The starting design is an 85-residue minibinder set against a bacterial D-xylose-binding periplasmic protein. Everything said here about binding, from the structures to the outcomes, comes from computational prediction and not from measurement.

Target sequence: MAGYRENALKIMENALTANNNKIDAVVASNDATAGGAIQALSAQGLSGKVAISGQDADLAGIKRIAAGTQTMTVYKPITLLANTAAEIAVELGNGQEPKADTTLNNGLKDVPSRLLTPIDVNKNNIKDTVVKDGFHKESEL

Starting binder sequence: QSVIEEELKALSKSADEDRVYDEEGVKALFEEDFDDIEAIEIVIEAVSEDALVLTPRLRREEDGETFTFLFIGPPFERLRRRFRQ

Predicted starting complex, target first:
Amino acid sequence: MAGYRENALKIMENALTANNNKIDAVVASNDATAGGAIQALSAQGLSGKVAISGQDADLAGIKRIAAGTQTMTVYKPITLLANTAAEIAVELGNGQEPKADTTLNNGLKDVPSRLLTPIDVNKNNIKDTVVKDGFHKESEL
Amino acid sequence: QSVIEEELKALSKSADEDRVYDEEGVKALFEEDFDDIEAIEIVIEAVSEDALVLTPRLRREEDGETFTFLFIGPPFERLRRRFRQ
């Protein structure tokens, strides 16, 4: 029942109406939400004219940034603290919990992970950030 | 880059997607990141039967111009309820 894009579309449409299309900037909590808001902006001829941010640097968001319809996103680089089944098993067997900011499921179990400093991504640094890190391939853009 | 783009960068990096924001929380985001804002008015708008959003309006020191931001997404959506102060 994921409807973040559809909910954002509806909310943005209503906000535009309530403000007579006079919204100067949009702070969206993630790139899916930004996508729904951009769809509403586009319907009013405002796509690319209203500054709008997202978060997570997902592929669709990066494509919108490259196209100029989304202003930026926040990329949260991550490093796995244990990335093999053997390493995970040894850590658990020792009763140790490494210092971690979050967990990621690697297909077997949740793995402790470390978040690096967030990076703002715009059209001028896509290659130097998400492409350089291998988060996205240049060919997918 | 425009001044608005720099403001978006600061706000987006400061906003916590796991938090639920109220008027004071959103006001604090602006106060944390910016020194040049003369006044901040937070407008609470009903955008559906079940949701309110926060629409900060800023007046800048430079010329008193008003800028309207929209914060959108789960941290900024609140269920409607009746509070009386």

The binder sits on the target in two main ways. Its third strand pairs with a target strand, making backbone hydrogen bonds from T68, L70 and I72 to target D24, A25, V27 and S29, while the side chains of L70 and I72 reach a neighbouring target helix. Its first helix lays L8, K9, S12 and K13 across a surface that includes target V27, S53, M72, V74 and D120. Each candidate below makes its swaps in the parent, meaning the best design up to that point. Residues belong to the binder unless marked as the target's.

The first candidate, T66P/L70K, is a large predicted loss. In the parent, L70 on the third strand nestles among target M12, A15 and I23, while T66 only grazes target D24. After the swaps the model cannot place the binder with confidence. A charged lysine probably suits that nonpolar patch badly, but proline, with no backbone NH, could also disturb the strand.

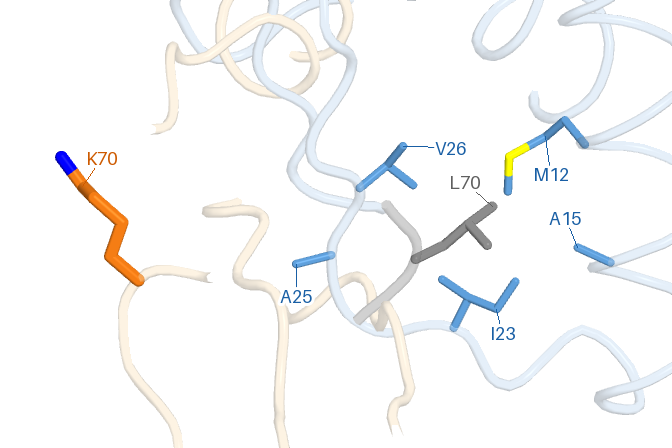
L70K is laid onto the parent's pose near target M12, A15 and I23, with the old side chain in gray, the new one in orange and target residues in blue. Here and below, any dashes link polar atoms that lie close in one sampled model; some don't hold up in repeat predictions, and the text doesn't count them.

K9E/F71Y is expected to hurt considerably. On the first helix, K9 lies against target M72 and D120; glutamate keeps the methionine contact but brings a negative charge close to the aspartate. On the third strand, Y71 meets target V27 just as phenylalanine does, and elsewhere P75 loses touch with target S29. Charge repulsion is the most visible explanation, although a cost from the added tyrosine hydroxyl cannot be excluded.

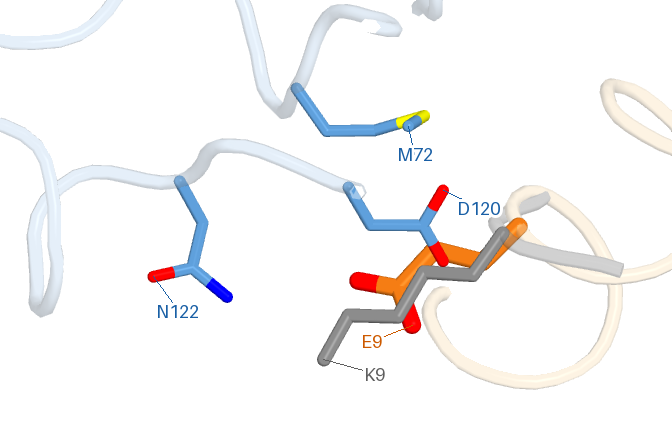
K9E is shown with target M72, D120 and N122.

With A15E/L70D, the design is far less likely to bind, by the model. The binder's A15 is a loop residue that just brushes target Q55, whereas L70 occupies the nonpolar patch beside the paired strands. No reliable complex emerges. The cost of stripping water from an aspartate in that patch is a plausible cause, though the loop swap may contribute.

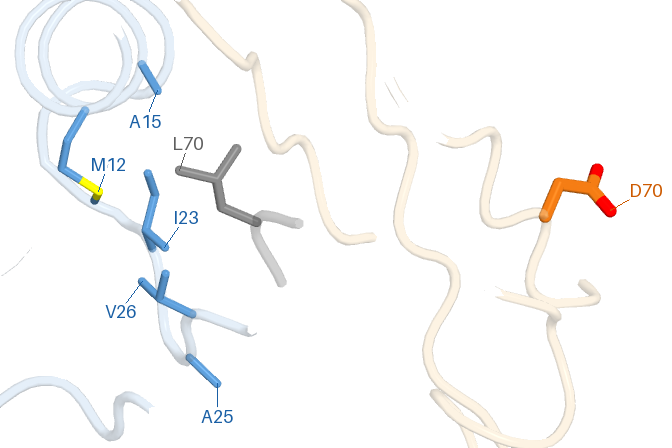
L70D is overlaid on the parent's pose beside target M12, A15, I23 and A25.

T66N/L70R is a much poorer predicted binder, and its position on the target is uncertain. Asparagine is a fairly mild replacement for T66, which hardly reaches target D24. Arginine, however, puts a long, charged side chain where leucine meets target M12, A15 and I23. Together with the lysine and aspartate candidates, this suggests that position 70 tolerates neither sign of charge, though each comes with a second swap.

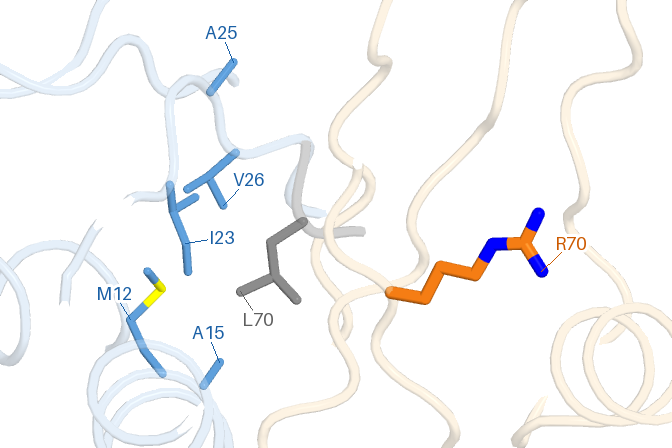
L70R appears on the parent's pose among target M12, A15, I23 and V26.

E17L/E45R brings a large predicted loss. In the parent, E17 in the loop after the first helix forms a salt bridge with target K76 while also lying near the like charge of target D56. E45, on the first strand, has only glancing contact with target A18 and N19. The candidate has no dependable placement, so there are no new contacts to compare. Leucine may sit badly in charged surroundings, or the charge reversal at position 45 may be responsible.

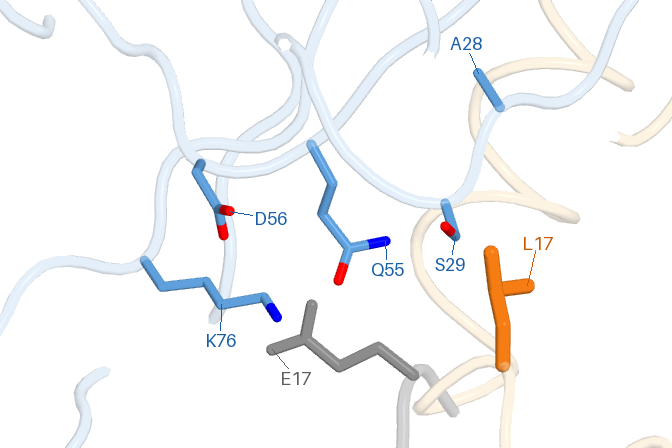
E17L is superimposed on the parent's pose near target Q55, D56 and K76.

K13L/A51R is expected to help, and it becomes the parent. On the first helix, K13 rests against target V74 and forms a salt bridge with target D120. Leucine gives up that bridge, keeps the valine contact and adds one with target P118. R51, on the second strand, only skims target N7, where alanine has no steady contact. Elsewhere E17 gains contact with target Q55, and K9 leaves target M72. A better nonpolar match at position 13 is a reasonable reading, but neither swap is tested alone.

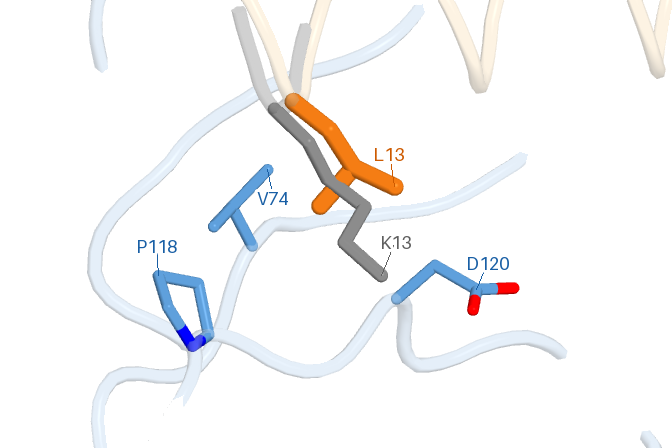
K13L is shown against target V74, P118 and D120.

L8H/K9W makes the design much less likely to bind, by the model. L8 is the first helix's most enclosed contact, surrounded by target V27, A51, I52, S53 and T71, and in this parent K9 forms a salt bridge with target D120. With both replaced, the model finds no convincing arrangement. Polar histidine may be a poor fit for the largely nonpolar pocket, and tryptophan may be too bulky next door.

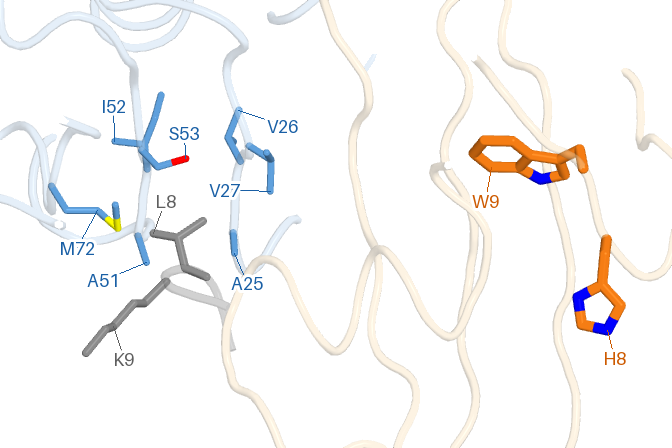
L8H/K9W is laid onto the parent's pose with target V27, A51, I52, S53 and M72.

For L70F/P75I, the predicted loss is large. F70 keeps the strand's hydrogen bonds and leucine's neighbours, and also reaches target I11, while I75 touches target S29 as the loop proline does. Nearby, I72 trades target M12 and V26 for target A28. These modest changes do not clearly explain the result. The ring may crowd I72, or the loop may need proline's rigidity.

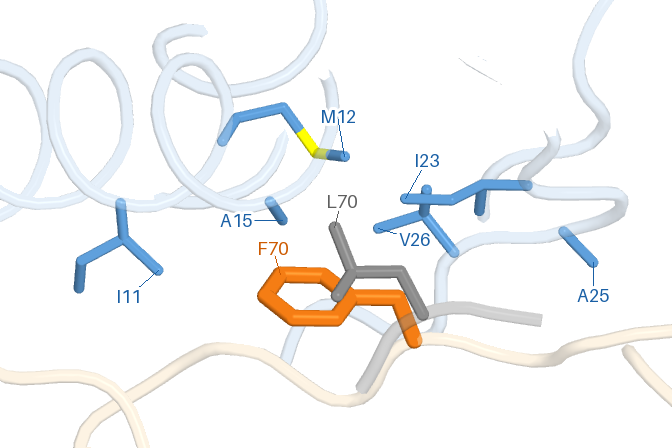
L70F is shown among target I11, M12, A15 and I23.

F67P/F71L is expected to hurt badly. Both swaps fall on the third strand, where F67 leans on target D24 and F71 on target V27, and the resulting complex is too uncertain to read. Proline could distort the strand just before T68 begins pairing with the target. Leucine also offers less surface than phenylalanine, so either swap may matter.

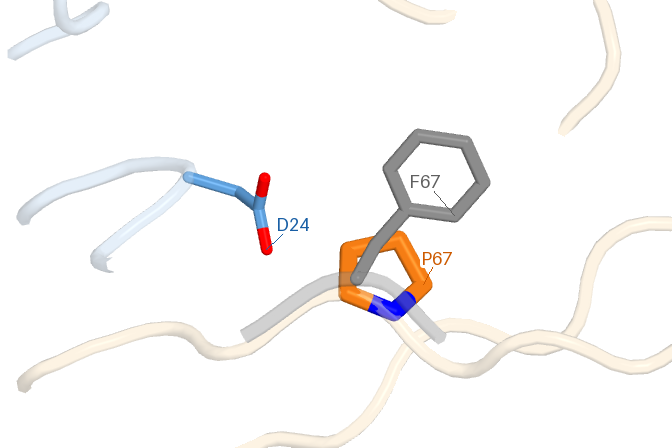
F67P is shown next to target D24.

E17R/R51K leaves predicted binding about the same, and the parent is kept. Arginine in the loop still touches target Q55, but it exchanges glutamate's salt bridge to target K76 for one to target D56, previously a like-charged neighbour. K51 grazes target N7 much as R51 does. With both charges on offer from the target here, one pairing may simply stand in for the other.

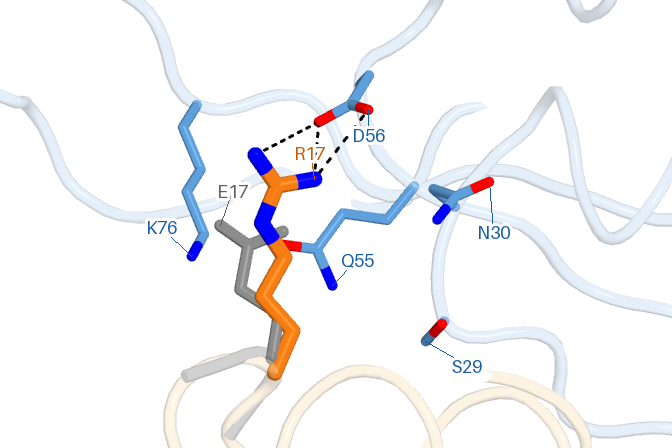
E17R is shown with target Q55, D56 and K76.

V47Q/I72Y gives a far poorer predicted binder, which the model cannot seat reliably. In the parent, V47 on the first strand touches target I11, and I72 on the third is tucked among target A8, I11, M12, V26 and T33. Tyrosine may be too large for that space, and glutamine brings a polar amide to the same nonpolar face. The two effects cannot be separated.

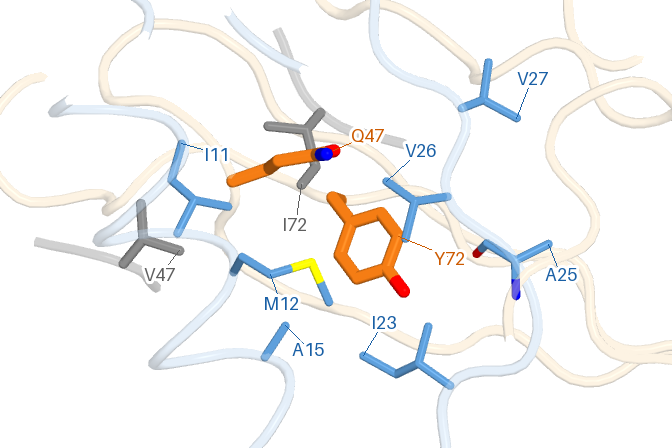
V47Q/I72Y is overlaid on the parent's pose near target I11, M12, V26 and V27.

L8I/K9T is a predicted gain and is carried forward, joining K13L/A51R in the parent. Isoleucine keeps all of leucine's neighbours in the first helix's pocket. Threonine loses the salt bridge to target D120 but still touches that residue and also reaches target M72. Around them, S12 gains a backbone hydrogen bond with target Q55, L13 reaches target I119, and D16 forms a salt bridge with target K76. Meanwhile L11 leaves target V27, and E17 moves away from target Q55 and D56. The pair seems to let the helix and its following loop settle more favourably, though neither swap can take sole credit.

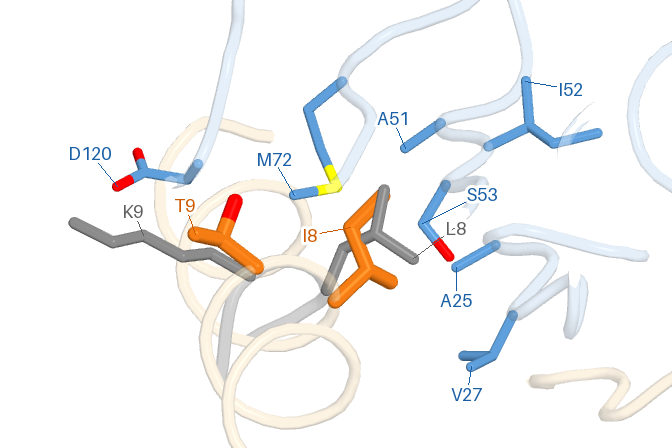
L8I/K9T is shown with target V27, A51, I52, S53, M72 and D120.

Against this parent, P74E/P75I is much less likely to bind, by the model. In the loop after the third strand, E74 retains proline's contact with target Y4 and its backbone hydrogen bond to target S29, which I75 now also touches. Yet the binder shifts, and the first helix loses the contacts of I8 with target T71, S12 with target Q55 and L13 with target I119. The prolines may hold a loop shape that helps position the rest of the interface.

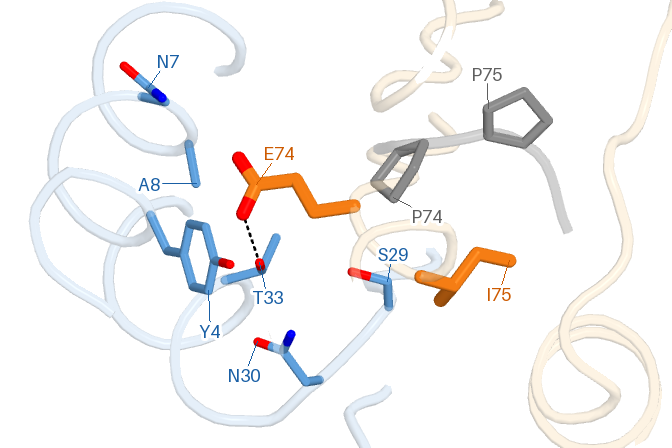
P74E/P75I is shown near target Y4, S29, N30 and T33.

A large predicted loss follows from A15S/P74E. Serine, like alanine, scarcely meets target Q55. E74 this time loses both the contact with target Y4 and the hydrogen bond to target S29, and the salt bridge from D16 to target K76 also disappears. Since P75 is intact here, the result points toward a need for proline at position 74 itself, without clearing the serine.

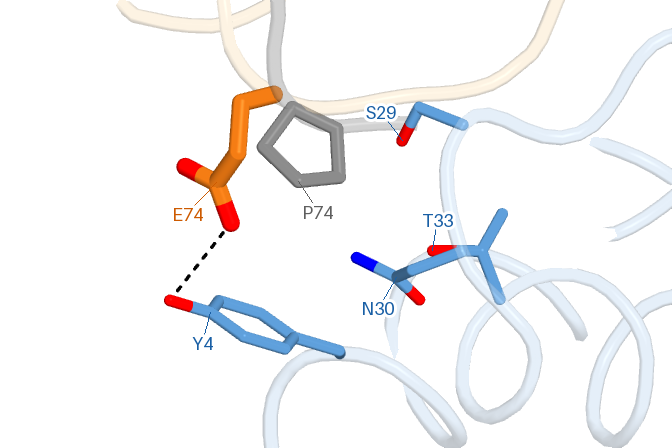
P74E is shown beside target Y4, S29 and N30.

D16A/D50E is a poorer predicted binder. Alanine replaces the loop's salt bridge to target K76 with a small contact on target P118, while position 50, in another loop, has no lasting target contact in either form. E17 and F76 pick up target P118 and Q55 respectively, but T66 loses its backbone hydrogen bond to target K22. The added contacts apparently fail to make up for the lost polar ones.

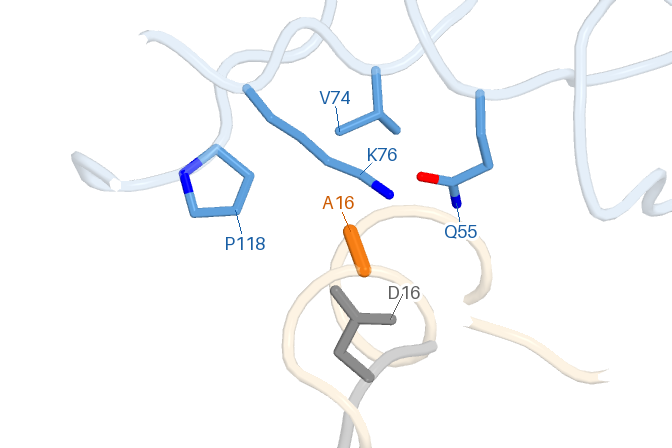
D16A is shown with target V74, K76 and P118.

D16A/E17R is expected to hurt severely, and the binder has no trustworthy placement. The swaps remove the aspartate that pairs with target K76 and put a positive charge at position 17, which makes no steady contact in this parent. E17R is tolerated in an earlier candidate that retains D16, so the trouble may lie in stripping both acids from a loop that faces a lysine.

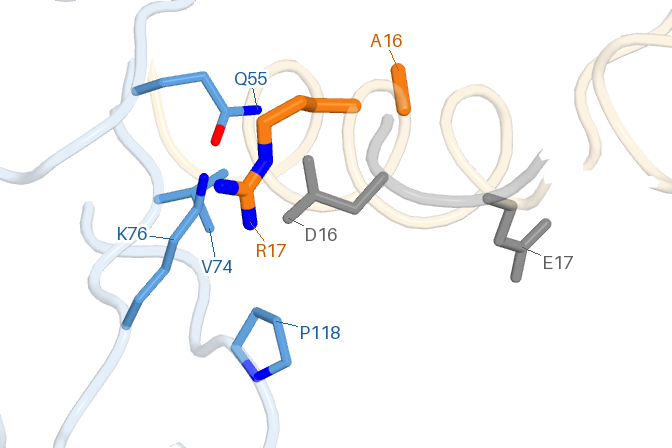
D16A/E17R is placed on the parent's pose near target Q55, K76 and P118.

By the model, E17R/P75I is far less likely to bind. Neither loop position holds a steady target contact before or after, so direct contacts do not explain the outcome. Elsewhere V47 gains target I11, but the links from S12 to target Q55, D16 to target K76 and T66 to target K22 are lost. An indirect effect on loop shape is possible, and it would fit the other losses involving P75I.

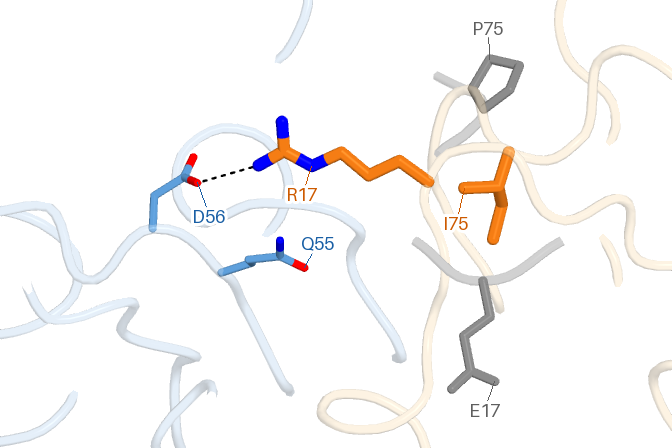
E17R/P75I is shown with target Q55 and D56, the parent being laid onto the candidate's pose.

L70V/R84N is a much poorer predicted binder. Valine preserves the strand pairing and touches target A15 and I23, but no longer reaches target M12, which I72 now contacts while leaving target A28. Position 84, on the third helix, stays out of steady contact, and D16 and T66 lose their polar links to the target. Valine may be too short for the patch, although an effect of R84N on the binder's own fold remains possible.

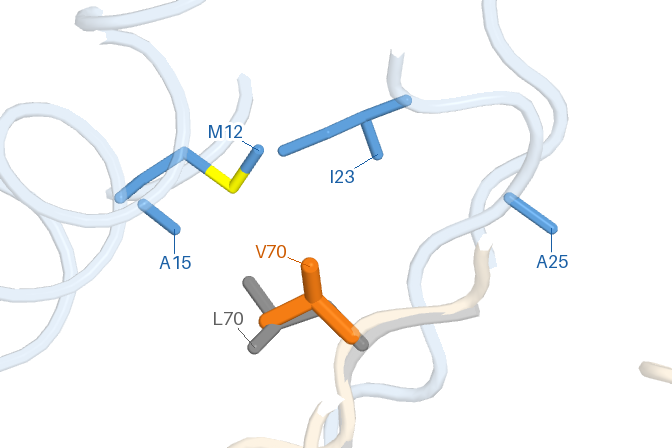
L70V is shown among target M12, A15, I23 and A25.

S12Y/R51E comes out as a predicted loss. On the first helix, S12 hydrogen-bonds with target S53 and Q55 and touches target M72. Tyrosine reaches further, bonding to target Q55 and the backbone of target S29 and lying against target S53 and V74. However, I8 loses target V27, and L13 loses target V74 and P118. Position 51 only brushes target I11 with either charge. The large ring plausibly makes its own contacts at the expense of its neighbours', though the charge reversal may play a part.

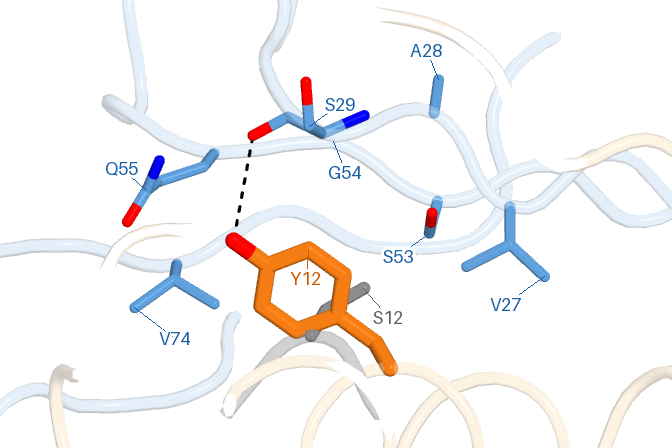
S12Y is shown with target S29, S53, Q55 and V74.

The best design overall is L8I/K9T/K13L/A51R, a far better predicted binder than the start, with a confidently modelled interface.

Final binder sequence: QSVIEEEITALSLSADEDRVYDEEGVKALFEEDFDDIEAIEIVIEAVSEDRLVLTPRLRREEDGETFTFLFIGPPFERLRRRFRQ

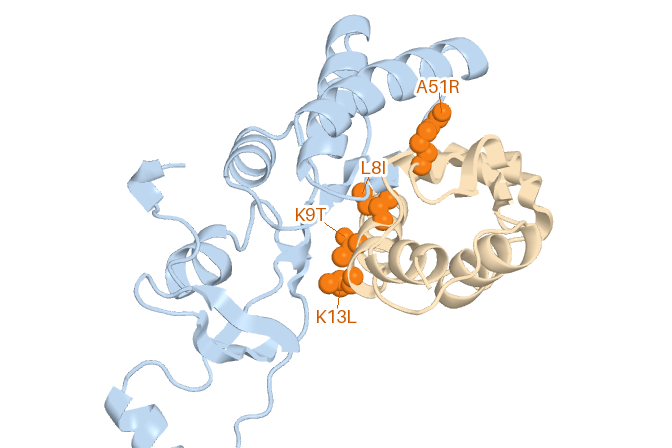
The whole final complex has the target in pale blue and the binder in pale orange, with the side chains of L8I/K9T/K13L/A51R as orange spheres.

For this target, the predictions favor a binder strand that pairs with the backbone of target D24, A25, V27 and S29 through positions 68, 70 and 72. Medium-sized aliphatic side chains should face the adjoining target helix, with leucine at 70 and isoleucine at 72. Along the first helix, they favor an aliphatic residue at 8 for the pocket around target V27 and I52, threonine at 9, a small hydrogen-bonding serine at 12, and leucine at 13 against target V74 and P118. In the loops, they favor aspartate at 16 opposite target K76 and prolines at 74 and 75.

Because the swaps come in pairs, each single-position preference is an inference, best supported at position 70, where charged, larger and smaller replacements all accompany large predicted losses. The predictions also argue against proline in the pairing strand, an acid at 9 beside target D120, bulky rings at 8, 9, 12 or 72, and removing the negative charge from the loop that faces target K76.